# Side-chain substitutions at a minibinder interface with leptin

An exposed strand on a protein surface poses a mixed chemical problem: its backbone needs hydrogen-bonding partners, while nearby nonpolar side chains need shelter from water. The site examined here, on leptin from Elasmobranchii (sharks and rays), combined such a strand with several phenylalanines and a basic stretch of helix.

Target sequence, possibly a single domain: MRSFALPAWTVLCMLVPLCSGRATVTERIIRDTRLLAQTIISRVQELNNQFKPSPSLVISGLDLIPEPLRETNVENLGTVDEALGCFIESLSTLQMDNSMQVQTDVKNLKVLVKSLATSYGCSSSRCEKAHHLKRFLRRNSAFIFTIRHVVLDRLQKYLNRLLRTLDNPRSCRAS

Starting minibinder of 66 residues: QKDKNKLYLFLLDDDDDEDLEEKELSLYIQLKEFWKEIKDEKNSAFVLDIKNFLKSFRKKYGIPKV

In silico complex, binder last:
């Protein structure tokens, strides 16, 4: 027995590891989001290793497909959620047999990012350009393998930048 | 490298729905002439797309391969 008495509830709290050092729910979601993003990056790299960029092609008109996050513009998690929606629309419209797992993984990633966006007070909307994107992709179906390669390359680069955003997530609530 | 033998491809936009046959023919002429320059690029998504497009166009319009 200690030389001074402590209340029993004080001793119980000190002995329950759940009172200290435990990751919050938000911290666990960030960890899961990072792991899934890293998994998607690896899968996309494996898929794109089948094809090389063509040194003979300069392609334009791909502005509807989300571009990688820029270092000078810190994207909020709501913007990330919207961009993932546009990637999902692109992958769904292209319907490549060997990309179905990537599409499923991005859908799951979007659920996690949406949860984080809510936790940080960030609003998000659907991919507003989804109808335009579907029509554009179907019109250019003659270049389906080229466009798929670009979509997957942009997705991989976007997710690499998302990992940096997850290191220091920004609140969207007013300071 | 890169400058003399490049194809500058502008993907179709919404605005020109009514000209699809003219654009398809223009694309065929352009890609048929460029095919000789690119056909030997290994593991190229672009080469695969062009190959499929030229084959599909010839089949659609009854054009023999030359």
């Amino acid at each position: 027995m200690r030389s001074f008495a402590l209340p029993a509830w004080t001793v119980l709290c000190m002995l329950v590891p759940l009172c200290s050092g435990r990751a919050t729910v938000t911290e666990r979601i960030i960890r899961d989001t990072r792991l899934l993003a890293q998994t998607i990056i690896s899968r996309v790299q494996e898929l794109n290793n089948q094809f090389k960029p063509s040194p003979s092609l300069v392609i334009s008109g791909l502005d509807l497909i989300p571009e990688p996050l820029r270092e000078t513009n810190v994207e909020n998690l709501g913007t990330v959620d919207e961009a993932l929606g546009c990637f999902i629309e692109s992958l769904s419209t292209l319907q490549m047999d060997n990309s179905m797992q990537v599409q499923t993984d991005v859908k799951n990633l979007k659920v996690l990012v949406k949860s984080l966006a809510t936790s940080y007070g960030c609003s998000s909307s659907r991919c507003e350009k989804a109808h335009h994107l579907k029509r554009f992709l179907r019109r250019n179906s003659a270049f389906i393998f080229t466009i798929r390669h670009v979509v997957l390359d942009r997705l991989q680069k976007y997710l690499n930048r998302l990992l940096r955003t997850l290191d220091n997530p920004r609140s969207c609530r007013a300071s | 490298q890169k400058d003399k033998n490049k194809l500058y491809l502008f993907l179709l936009d919404d605005d020109d729905d009514e000209d699809l046959e003219e654009k398809e023919l223009s694309l065929y002429i352009q890609l048929k002439e460029f095919w000789k320059e690119i056909k030997d690029e290994k593991n190229s998504a672009f080469v695969l797309d062009i190959k499929n497009f030229l084959k599909s166009f010839r089949k659609k319009y009854g054009i023999p391969k030359v």

All structures and substitution effects were computed rather than measured. Each candidate was built from the best design so far and compared with it.

## K6L

Binder Lys6, in the loop before the strand, hydrogen-bonded to the backbone of target Pro55 and lay against Ser56 and Val58. The K6L variant was predicted to perform on par with the starting design and was not kept. Leucine retained only the Ser56 contact, suggesting that the lysine's hydrogen bond contributed little.

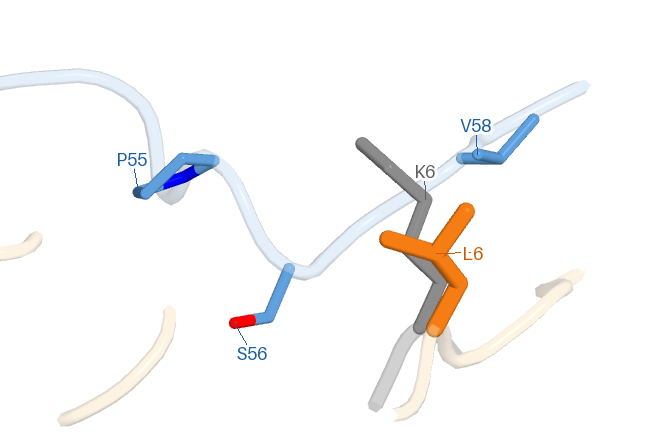
K6L beside target Pro55, Ser56 and Val58, with the old side chain gray, the new one orange and target residues blue. The close-ups each come from a single predicted structure, whose polar contacts are dashed; only those that persist from model to model count as bonds in the text.

## L11R and L27F

Binder Leu11, just past the strand, nestled among target Ile59, Leu62, Phe136, Asn140, Phe143 and Ile147 and paired with the Ser60 backbone. Binder Leu27, in the first helix, touched target Phe143. Per the model, the pair probably lowered affinity, and it was discarded.

Phe27 still met Phe143, but Arg11 lay against target Gly61 and formed a salt bridge with Asp63. The strand pairing slipped by two residues, bringing binder Leu7 opposite target Ser60. The cost of burying a charge could explain this rearrangement, although L11R was not tested alone.

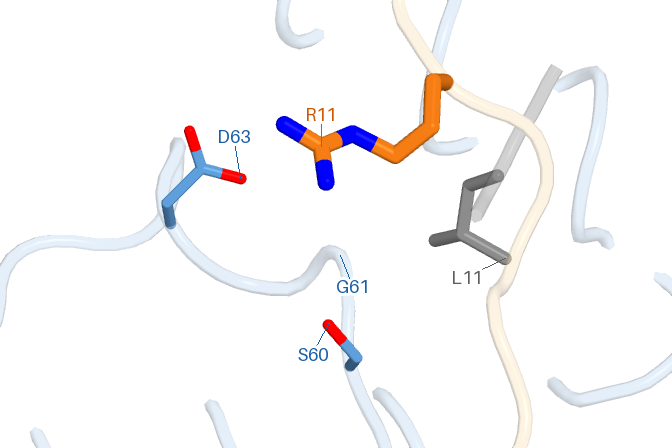
L11R near target Ser60, Gly61 and Asp63, with the old binder laid onto the new pose.

## I50V

Binder Ile50, in the second helix, had no persistent contact with leptin. Following I50V, the binder was expected to bind more tightly, and it became the best design so far. Valine made no lasting contact either, so the contacts did not explain the gain. The smaller side chain may have adjusted packing within the binder.

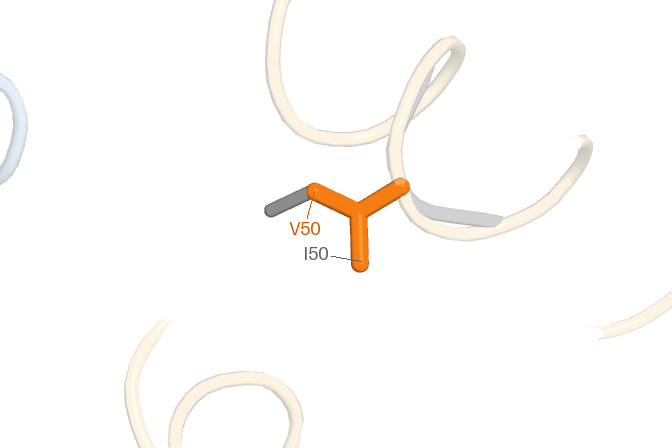
I50V, with no target residue close enough to be drawn.

## L20F and K42G

Binder Leu20, in the first helix, grazed target Arg139, and binder loop residue Lys42 grazed target Lys52. The computed performance of this candidate fell below that of the I50V design, which was retained.

Phe20 remained marginal and Gly42 had no regular partner. Binder Lys6 and Glu41 lost contacts with target Pro55, as did binder Phe46 with target Ser54. Glycine may have loosened its loop, but the two substitutions were not separated.

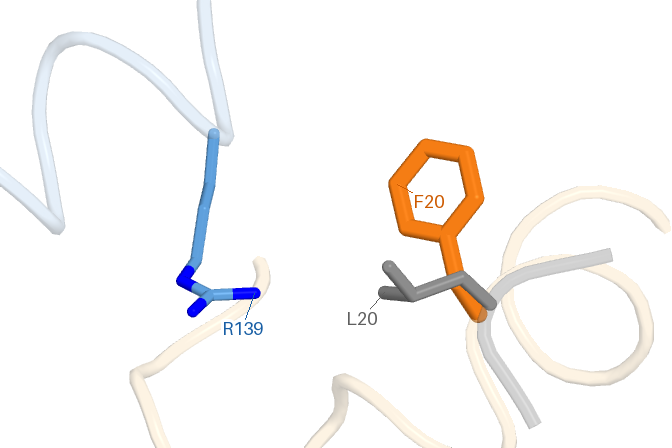
L20F beside target Arg139.

## E41R and F46M

Binder loop residue Glu41 hydrogen-bonded to target Ser54 and Ser56 and rested on Pro55. Binder Phe46, in the second helix, contacted target Ser54, Leu57 and Phe143, with a backbone hydrogen bond to Thr146. The model indicated that these substitutions probably lowered affinity greatly, and neither was kept.

Arg41 only brushed Ser56, and Met46 retained only Leu57. Losing the serine hydrogen bonds together with the aromatic packing plausibly accounted for the large decline.

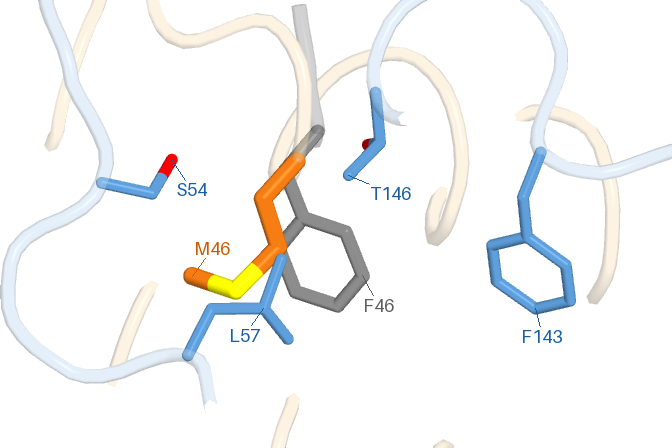
F46M among target Ser54, Leu57, Phe143 and Thr146.

## L7Y and F46L

Binder strand residue Leu7 paired through its backbone with target Ser56 and Val58, while binder Phe46 spanned target Ser54, Leu57 and Phe143. With both replaced, binding was predicted to be less tight, and the candidate was set aside.

Tyr7 preserved the pairing and leaned on Ser56, and Leu46 kept the phenylalanine's partners except Ser54. However, binder Leu9 lost target Leu57, and binder Leu11 lost its backbone pairing with target Ser60. Either substitution might have disturbed the fit along the strand.

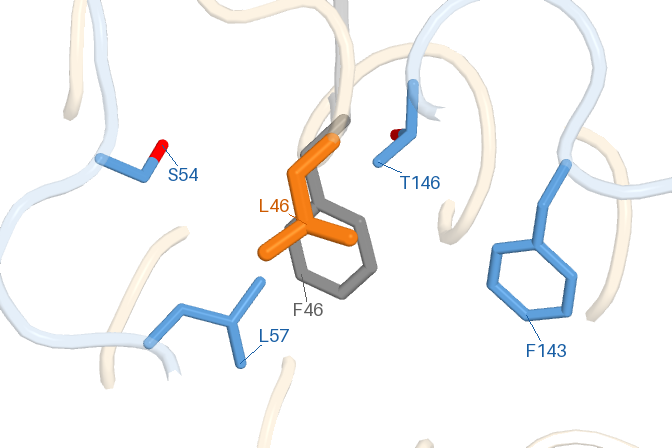
F46L among target Ser54, Leu57, Phe143 and Thr146.

## N43G

Binder Asn43, in the loop between the helices, made a backbone hydrogen bond with target Lys52. Against leptin, the N43G variant performed worse in the prediction and was dropped.

Gly43 kept that bond, but contacts shifted elsewhere: some hydrogen bonds appeared, while binder Leu9 lost its packing against target Leu57 and Phe143. Glycine's flexibility may have changed how the binder was seated.

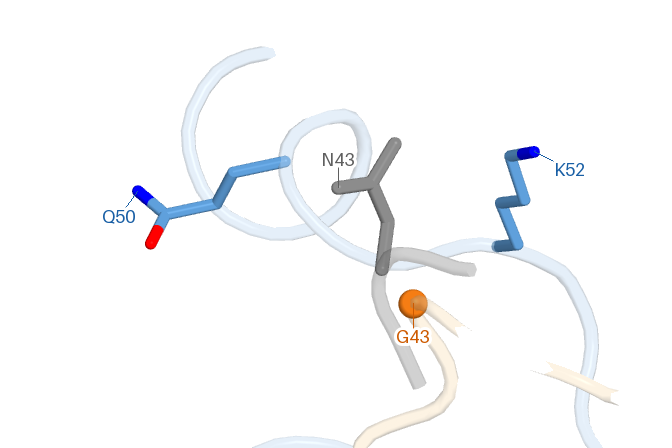
N43G near target Gln50 and Lys52.

## F10Y

Binder strand residue Phe10 rested against target Ser60. According to the model, F10Y probably did not alter affinity, and it was not adopted. Tyrosine made the same contact, and its hydroxyl apparently found no partner on leptin.

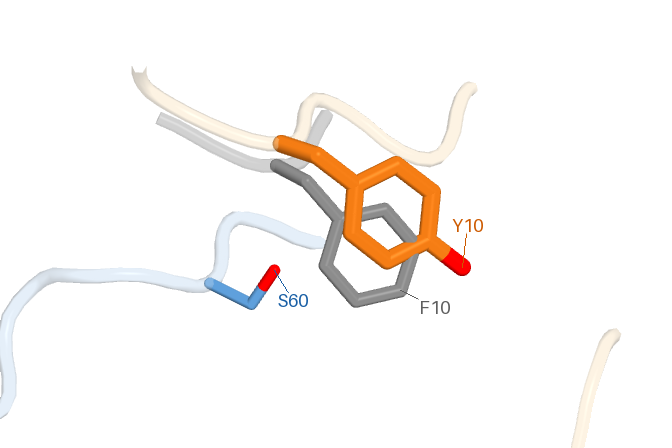
F10Y beside target Ser60.

## D16E and F46R

Binder loop residue Asp16 hydrogen-bonded through its backbone to target Arg139, and binder Phe46 covered target Leu57 and Phe143. After these substitutions, the binder was expected to bind far less tightly, so the I50V design stood.

Glu16 preserved its backbone bond. Arg46 reached target Ile59 and bonded to the Ser54 and Leu57 backbones, but left Phe143 and Thr146. Binder Leu11 also lost target Ile59 and Ile147. A charge intruding on this nonpolar patch seemed the likelier cause, though it was not isolated.

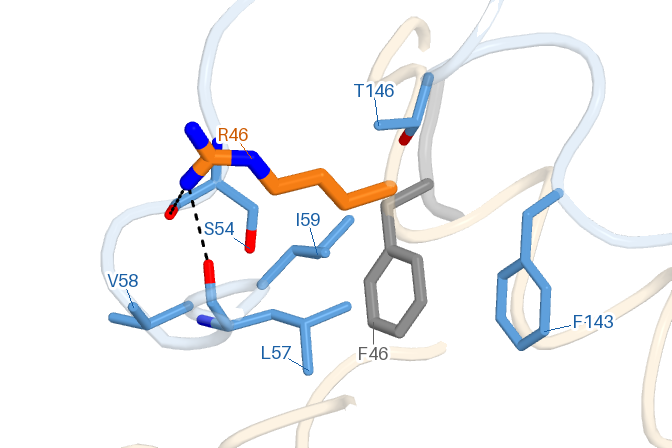
F46R among target Ser54, Leu57, Val58, Ile59, Phe143 and Thr146.

## K6M and L27F

Binder Lys6 bonded to the target Pro55 backbone and touched Ser56, while binder Leu27 met target Phe143. The modelled performance was about equal to that of the best design so far, which remained unchanged.

Met6 kept only Ser56, and Phe27 kept Phe143. Both positions appeared tolerant, which pointed further toward L11R as the cause of the earlier loss with L27F.

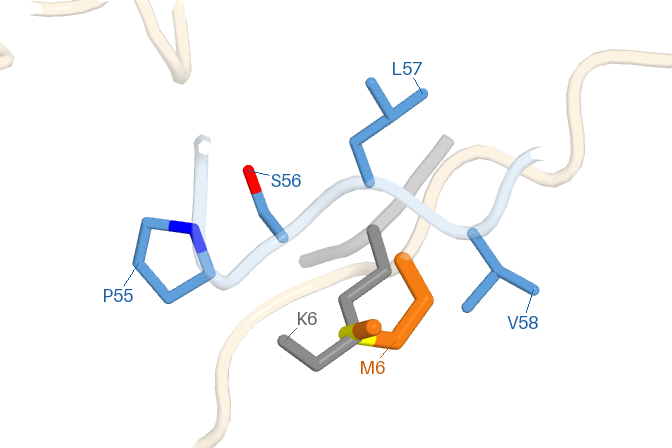
K6M near target Pro55, Ser56, Leu57 and Val58.

## K42E and F46I

Binder Lys42 lightly touched target Lys52, and binder Phe46 contacted target Ser54, Leu57, Phe143 and Thr146. Predicted affinity was probably unaltered, and the pair was not carried forward.

Glu42 remained peripheral, while Ile46 held Leu57, Phe143 and the backbone bond to Thr146. An aromatic ring thus seemed dispensable here. Leucine had kept the same contacts in a poorer candidate, so that difference may have come from side-chain shape or the accompanying substitutions.

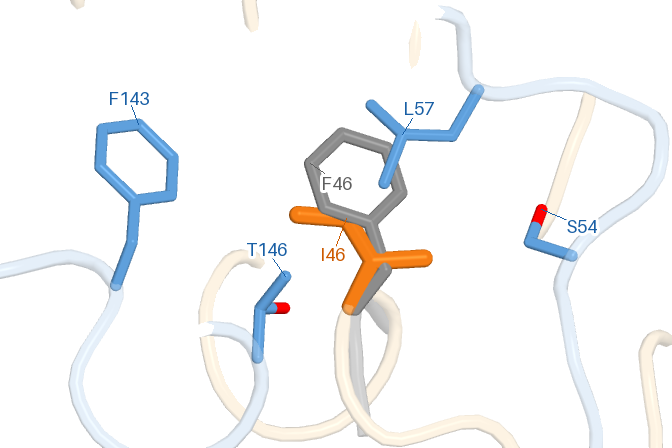
F46I among target Ser54, Leu57, Phe143 and Thr146.

## L12S and E37Y

Binder loop residue Leu12 engaged target Asn140 only through its backbone, and binder Glu37, in the first helix, had no stable partner on leptin. Following both substitutions, tighter binding was predicted, and this candidate became the best design so far.

Ser12 kept the backbone bond, Tyr37 skimmed target Ser56, and binder Phe10 gained target Gly61, while some nonpolar contacts were lost. These changes offered no clear explanation. Serine may have suited a polar loop better than leucine, but neither substitution could be credited alone.

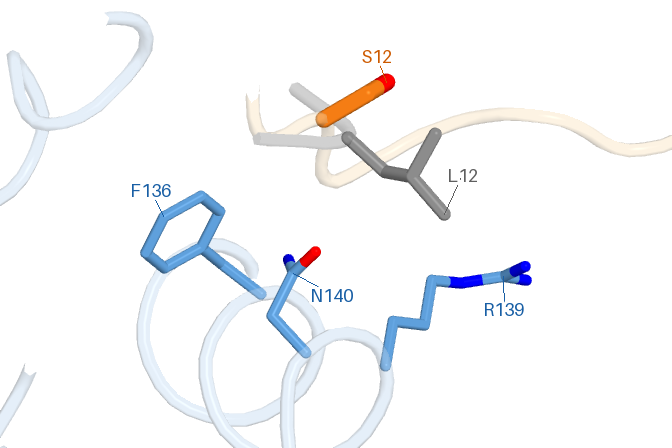
L12S near target Phe136, Arg139 and Asn140.

## F10D and D13K

Binder Phe10 now lay against target Ser60 and Gly61. Binder loop residue Asp13 touched target Phe136 and bonded through its backbone to Arg139. The variant was computed to perform about as well as its parent and was not retained.

Asp10 made only glancing contact and Lys13 none that persisted, while the bond to target Asn140 passed from binder Ser12 to Leu11. The lost contacts seemed dispensable, unless opposing effects cancelled.

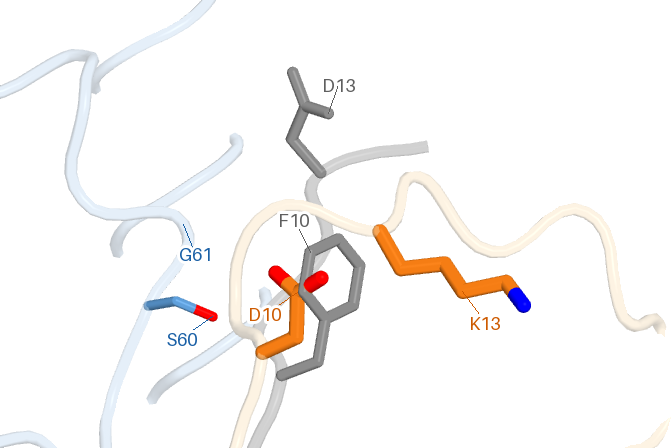
D13K and F10D with target Ser60 and Gly61, the old binder laid onto the new pose.

## D13N and F53P

Binder Asp13 contacted target Phe136 and Arg139, while binder Phe53, in the second helix, just reached target Ala142. Per the model, the pair probably reduced affinity sharply, and it was rejected.

The binder could not be placed reliably, so no new contacts could be assigned. Proline lacks the amide hydrogen needed within a helix, making disruption of the second helix a plausible but unproven cause.

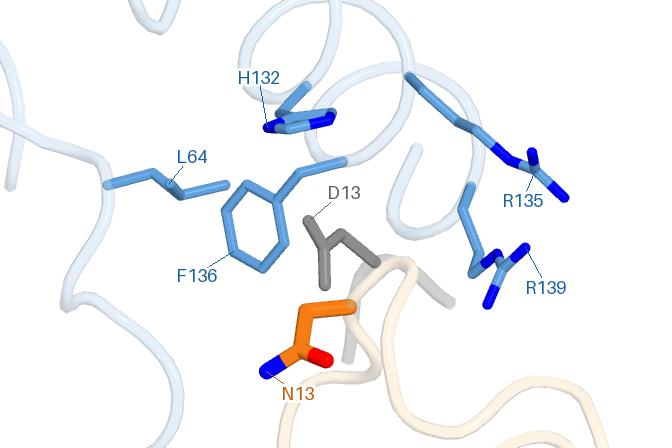
D13N with target Leu64, His132, Arg135, Phe136 and Arg139.

## F10D and D15Y

Binder Phe10 covered target Ser60 and Gly61, and binder loop residue Asp15 scarcely reached target Arg139. With these substitutions, the binder was expected to hold leptin more tightly, and both were kept.

Asp10 again made little contact. Tyr15 lay against Arg139 and bonded to it through the backbone, and binder Asp17 gained a salt bridge to the same arginine. Aromatic rings pack well against arginine, and F10D had brought no gain alongside D13K, so D15Y was the likelier contributor, though untested alone.

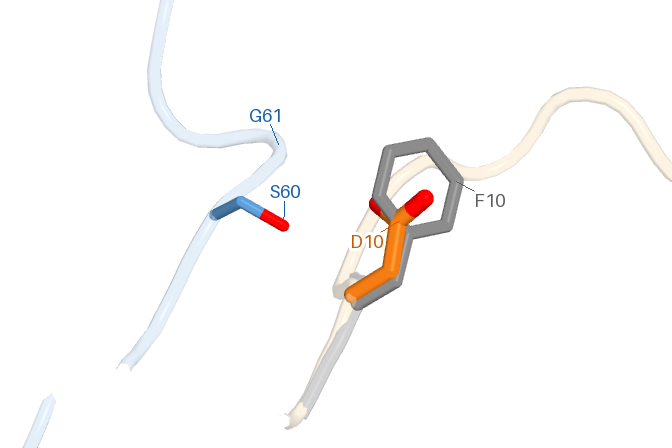
F10D beside target Ser60 and Gly61.

## The resulting design

The best design overall carried F10D, L12S, D15Y, E37Y and I50V. It was predicted to perform far better than the starting design, with a confidently modelled interface.

Final sequence: QKDKNKLYLDLSDDYDDEDLEEKELSLYIQLKEFWKYIKDEKNSAFVLDVKNFLKSFRKKYGIPKV

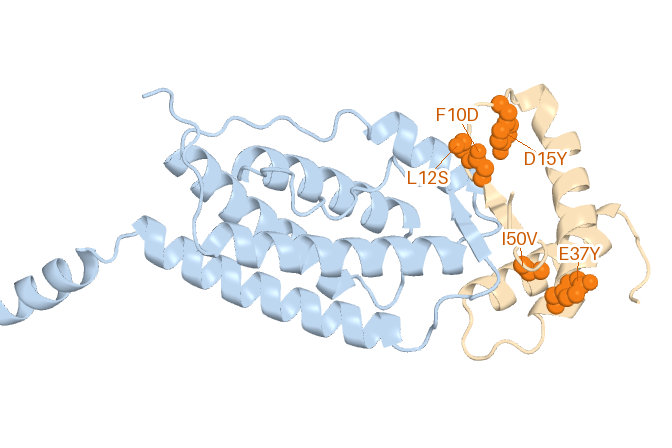
The final complex, with leptin pale blue, the binder pale orange and side chains that differ from the start as orange spheres.

## What the predictions favored

The modelled interface rested on backbone pairing of binder Leu7, Leu9 and Leu11 with target Ser56, Val58 and Ser60. Nonpolar side chains at binder positions 9, 11, 27, 31 and 46 surrounded target Phe143, with phenylalanine or isoleucine accepted at position 46. Binder Ala45 and Leu48 covered target Phe51 and Phe145, and binder Asp49 bonded to the target backbone from Ile144 to Thr146, although these binder residues were never varied.

Around this core, the favored design placed binder Glu41 against target Ser54 and Ser56, and offered aromatic Tyr15 and acidic Asp17 to target Arg139. It also had valine at binder position 50 and the Ser12 and Tyr37 pair, whereas positions 6 and 10 were permissive. Mostly on the evidence of paired substitutions, the predictions disfavored arginine at binder positions 11, 41 and 46, loss of the contact between position 46 and target Phe143, glycine in the loop between the binder's helices, and proline within its second helix.